Antibody variants against a PemK/MazF family toxin

A histidine on a target loop sat where the antibody's heavy (VH) and light (VL) variable domains met, touched by both. The target was a type II toxin-antitoxin system PemK/MazF family toxin from Erysipelotrichales. All structures and binding effects described here were computed, not measured.

Target sequence: MEILNNNIYWCDLPKYSNTILYKRRPCIVISNDIQNKGSKTVNVIPITSNLKRTDLPCHVMIDTGHEYGMAKAEQILTINKENVKWHIKPLDRREEKEVKCALLTQIGII

Starting antibody: VH: QVQLQQSGPRLVRPSQTLSLTCAISGDSANSFYLPRSWIRQSPSRGLEWLGRTAYYRSVSNKYAVSVESRITVNPDTSRNQFTLQLNSVTPEDTALYYCARKPPDSDSRGLFHYWGQGTLVTVSS VL: QSALTQPASVSGSPGQSITISCTGTSSDIGGGGVVHWYQQHPDKAPKVLLYEDDKRASGVSSRFSGSKSGNTASLTISGLQAEDQADYHCQSFDSDYSYVFGGGTKLTVL

Numbering ran sequentially along each chain, and that histidine was target H66. Each design was made from the incumbent, the best variant up to that point.

1. VH N30H with VL Y97L on the target: a predicted wash. VL Y97 had rested against target W10, T64, H66 and I88 and hydrogen-bonded to the T64 backbone. Leucine reached only G65 and H66 but kept a backbone hydrogen bond to H66, while VH H30 grazed target T54. The tyrosine's wider reach seemed dispensable, and the start remained the incumbent.

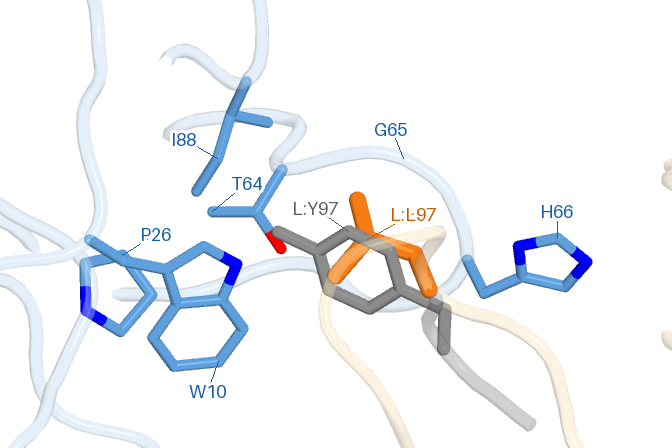
VL Y97L is shown near target W10, T64 and H66, with the old side chain gray, the new one orange and target residues blue. In every panel, a dashed line is a polar contact in that particular model; the description keeps to bonds found in a majority of the models.

2. Swaps VH Y56F and VH D107N; predicted standing against the incumbent: far below it. VH Y56 had lain against target M61 and Y68. VH D107, in CDR-H3, had formed a salt bridge with target R25 and hydrogen bonds with T48 and the S49 backbone. Losing that negative charge was a plausible cause, but the variant could not be placed reliably and neither swap was tested alone.

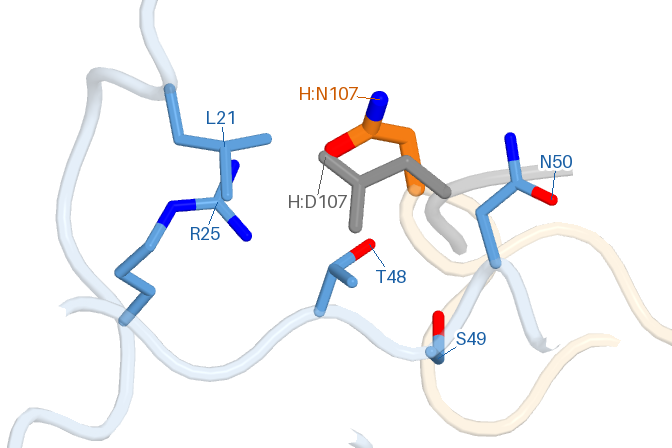
VH D107N is overlaid on the earlier pose beside target R25, T48 and S49.

3. Our model estimated that VH Y33N with VH D107L greatly diminished binding. No dependable pose emerged. VH Y33 had covered target L51 and M61, a greasy patch, while leucine at VH 107 could supply neither the aspartate's charge nor its side-chain hydrogen bonds. Either change could have contributed.

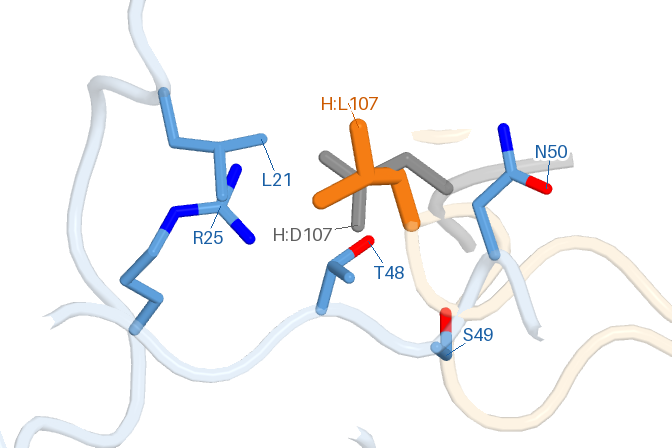
VH D107L is placed on the earlier pose near target L21, R25 and T48.

4. VL Y97P on the target: probably a wash, by computation. Proline lacks both the aromatic ring and a backbone NH, and it made no lasting contact with the toxin. Because this swap came alone, it strengthened the inference that the CDR-L3 tyrosine added little, despite its broad contacts around target H66.

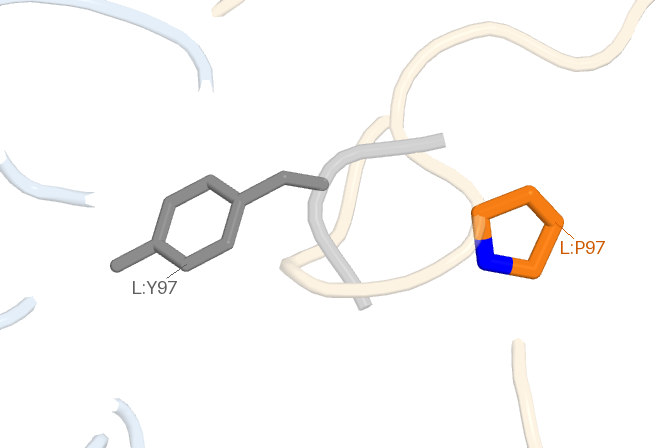
VL Y97P is shown with the old binder laid onto the new pose and no target residue near enough to draw.

5. The pair VH P35H and VH S108T was predicted to underperform the incumbent. VH P35 had leaned on target E67, and the VH S108 backbone had hydrogen-bonded to target S49. Both replacements added bulk and might have crowded these target loops, but without a trustworthy pose the cause stayed open.

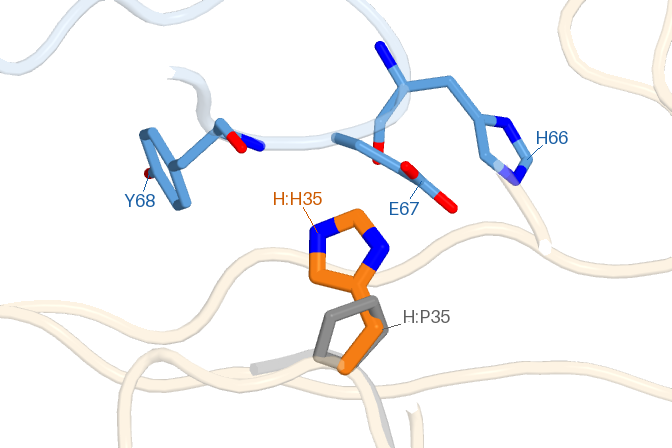
VH P35H is superimposed on the earlier pose beside target H66, E67 and Y68.

6. Our model estimated that VL G31D left binding about the same. The glycine, in CDR-L1, had made a backbone hydrogen bond to target R24, whereas aspartate lay against target W86. No salt bridge to R24 appeared, so one modest contact seemed to have replaced another.

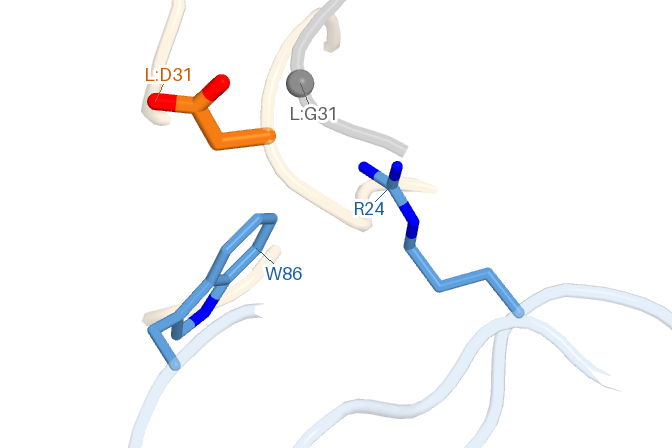
VL G31D appears with target R24 and W86.

7. VH S60A with VH S106R on the target: a large predicted impairment. VH S60 had only brushed target Y68, and VH S106 had skimmed target S49 and N50. Such faint contacts did not explain the loss, and the new pose was uncertain. A long, positive arginine might have disturbed the neighbouring VH D107.

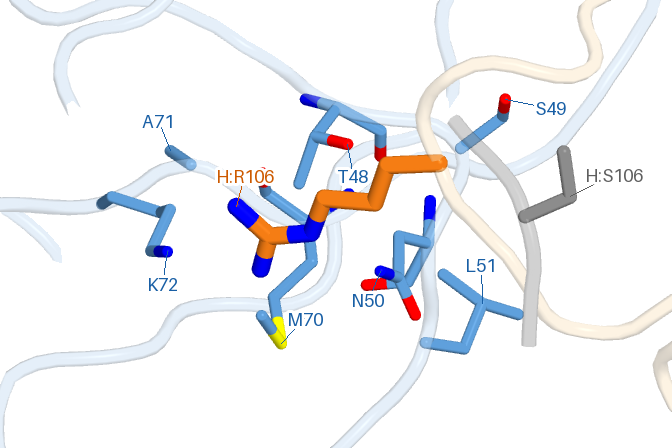
VH S106R is laid onto the earlier pose near target S49, N50 and K72.

8. Swaps VH D107Y and VL D54W; computed standing against the incumbent: far behind it. VL D54 had made no persistent target contact, whereas tyrosine at VH 107 removed the charged partner of target R25. The variant yielded no reliable pose. Amide, aliphatic and aromatic replacements had all accompanied steep predicted losses, suggesting a need for the aspartate, although each came with another swap.

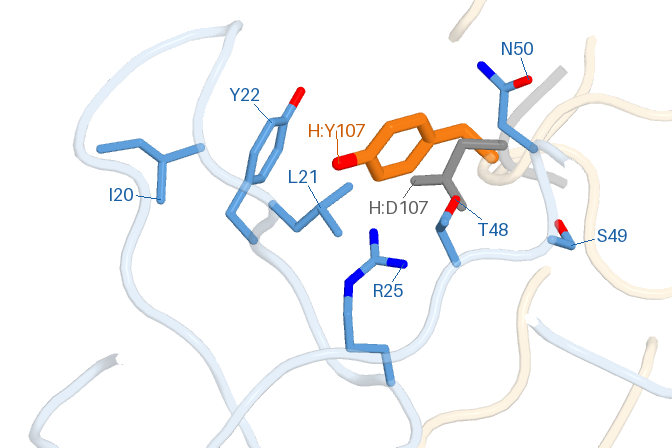
VH D107Y is overlaid on the earlier pose among target L21, Y22, R25 and T48.

9. Our model estimated that VH R57K made little difference to binding. The CDR-H2 arginine had pressed against the like-charged R94 on a target helix. Lysine formed a salt bridge with target E98, and VH Y56 gained contact with R94. A positive charge still sat near R94, however, which perhaps limited any benefit. The start was still the incumbent.

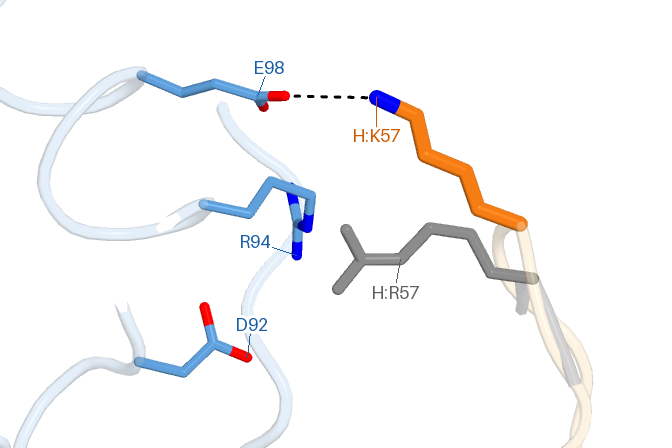
VH R57K is shown with target D92, R94 and E98.

10. VH Y33A with VL Y97N on the target: a predicted improvement. VH A33 touched target Y68 in place of L51 and M61, and the adjacent VH L34 took up contact with L51. VL N97 gave up packing on target W10, T64 and I88 but preserved the hydrogen bonds to H66 and the T64 backbone. Smaller side chains may have let the loops settle better, though neither swap could be credited alone. Both were carried forward.

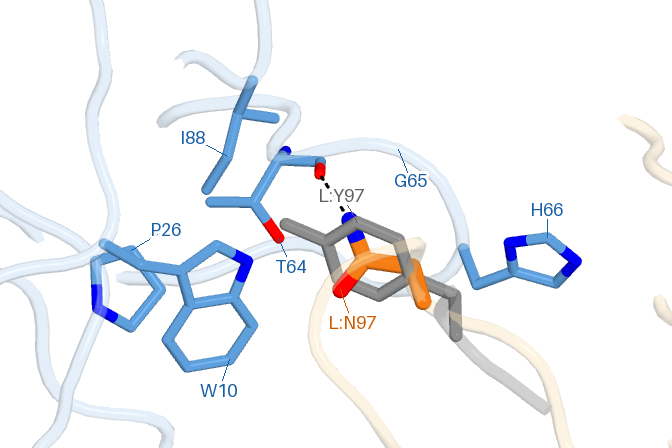
VL Y97N appears beside target T64, G65 and H66.

11. The single swap VH R109W was predicted to outperform the incumbent. Arginine had touched target W10 and hydrogen-bonded to the R24 backbone, but its charge lay close to target R25. Tryptophan nestled among target P26, I47, T48, S49, T64 and E67. Its broad, neutral ring probably filled this pocket better while relieving repulsion. Elsewhere, VH K102 gained a salt bridge to target E67, and contacts along target T64 to H66 were reshuffled. This design became the incumbent.

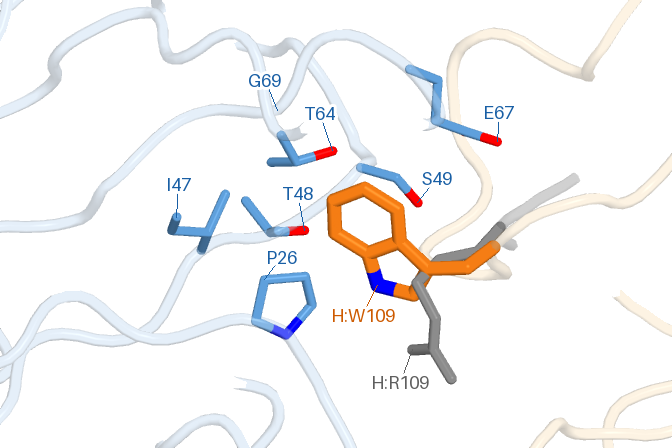
VH R109W is shown among target P26, I47, T48, S49, T64 and E67.

12. Our model estimated that VH Y56R with VH S60T diminished binding. VH R56 kept contact with target M61 and hydrogen-bonded to T54, but lost the tyrosine's packing against Y68. VH T60 touched Y68 as serine had. The salt bridge from VH K102 to target E67 disappeared, while one formed between VH D105 and target K52. The new polar contacts apparently did not repay the losses, and the swaps were dropped.

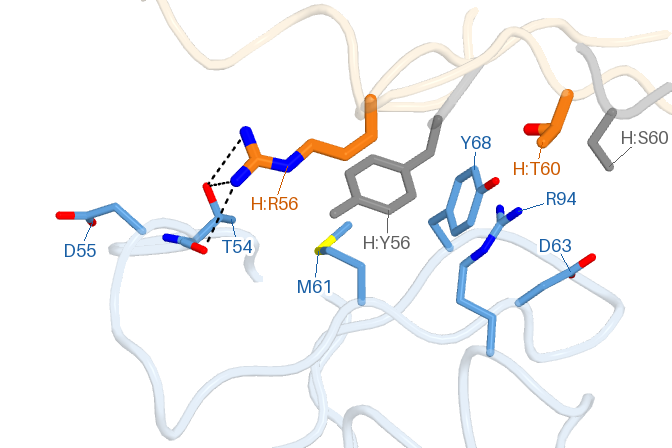
VH Y56R and VH S60T appear with target T54, M61 and Y68.

13. VL G32P with VL F93L on the target: a probable improvement in the model. VL G32 had scarcely reached target R24 and W86, whereas proline sat against W10 and W86, plausibly offering these tryptophans a nonpolar surface. VL L93 retained the phenylalanine's contacts with target W10 and H66. That histidine also traded a hydrogen bond with VL N97 for one with the VL S98 backbone, and VH D105 gained a salt bridge to target K52. The pair entered the incumbent together.

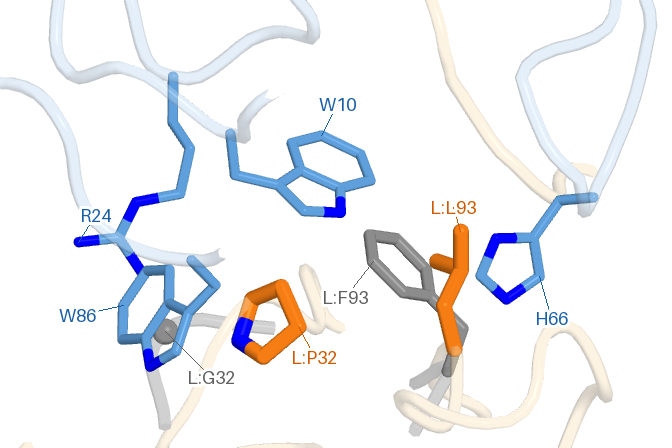
VL F93L and VL G32P are shown with target W10, R24, H66 and W86.

14. Swaps VL G31Y and VL P32A; predicted standing against the incumbent: ahead of it. VL Y31 kept the glycine's backbone hydrogen bond to target R24, packed against W10 and W86, and hydrogen-bonded to both, using its backbone for W86. VL A32 held only the W10 contact. VH D105 let go of target K52, and VH W109 of target W10. Since aspartate at VL 31 had been neutral, an aromatic ring spanning both tryptophans was a reasonable explanation, perhaps with alanine making room. Both swaps were kept.

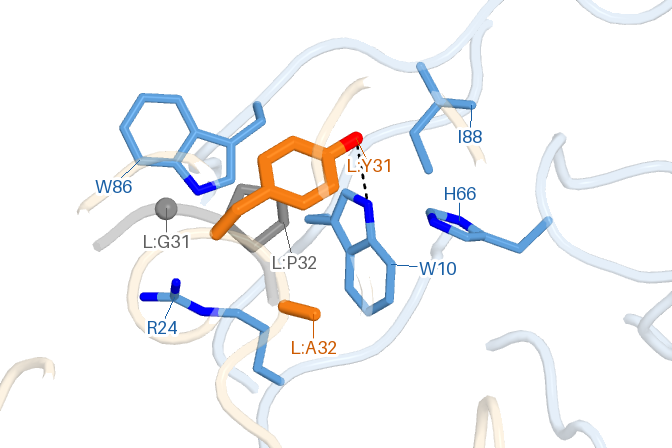
VL G31Y and VL P32A appear beside target W10, R24 and W86.

15. Our model estimated that VH K102R with VH G110Y weakened binding. Like lysine, VH R102 contacted target S49 and formed a salt bridge with E67, though its hydrogen bond now went to the S49 backbone. VH Y110 merely repeated the glycine's backbone bond to E67. Target H66 lost hydrogen bonds with the backbones of VL D94 and S98, and VH W109 exchanged target T64 for H66. Despite gains at target L51 and Y68, the extra bulk may have unsettled the fit. The incumbent stayed.

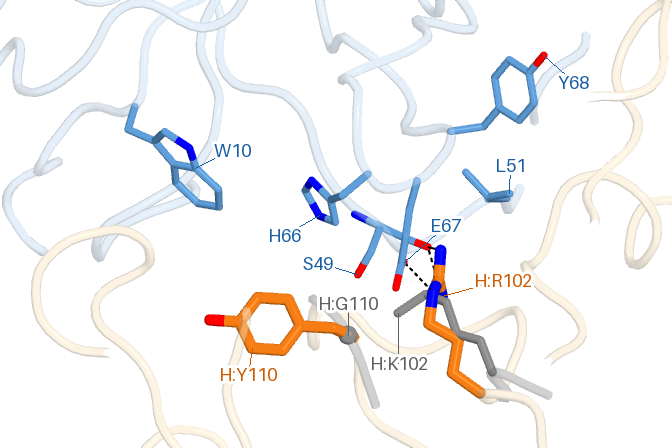
VH K102R and VH G110Y are shown with target S49, H66 and E67.

Design 14 was the best overall, predicted to bind far better than the start. It carried VH Y33A and R109W, together with VL G31Y, G32A (by way of proline), F93L and Y97N.

Final antibody: VH: QVQLQQSGPRLVRPSQTLSLTCAISGDSANSFALPRSWIRQSPSRGLEWLGRTAYYRSVSNKYAVSVESRITVNPDTSRNQFTLQLNSVTPEDTALYYCARKPPDSDSWGLFHYWGQGTLVTVSS VL: QSALTQPASVSGSPGQSITISCTGTSSDIGYAGVVHWYQQHPDKAPKVLLYEDDKRASGVSSRFSGSKSGNTASLTISGLQAEDQADYHCQSLDSDNSYVFGGGTKLTVL

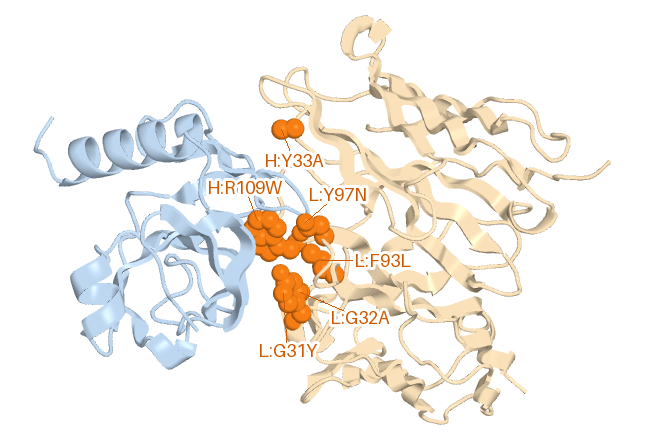
The whole final complex is shown with the target pale blue, the antibody pale orange and side chains that differ from the start as orange spheres.

Against this target, the predictions favored a CDR-H3 combining charge with packing: aspartate at VH 107 for target R25, T48 and S49, tryptophan at VH 109 for the pocket by target P26 and I47, and lysine at VH 102 for target E67. They also favored tyrosine at VL 31, beside a small VL 32, against target W10 and W86, and retaining tyrosine at VH 56 over target M61 and Y68. Target H66 was held by VH R52, VL Y99 and the CDR-L3 backbone, with no apparent need for an aromatic ring at VL 93 or 97.

The predictions argued against replacing VH D107, putting positive side chains at VH 56, 106 or 109, and adding bulk at VH 35, 102, 108 or 110. Apart from VH 109, those cautions rested on paired swaps, so they applied most firmly to the combinations tried.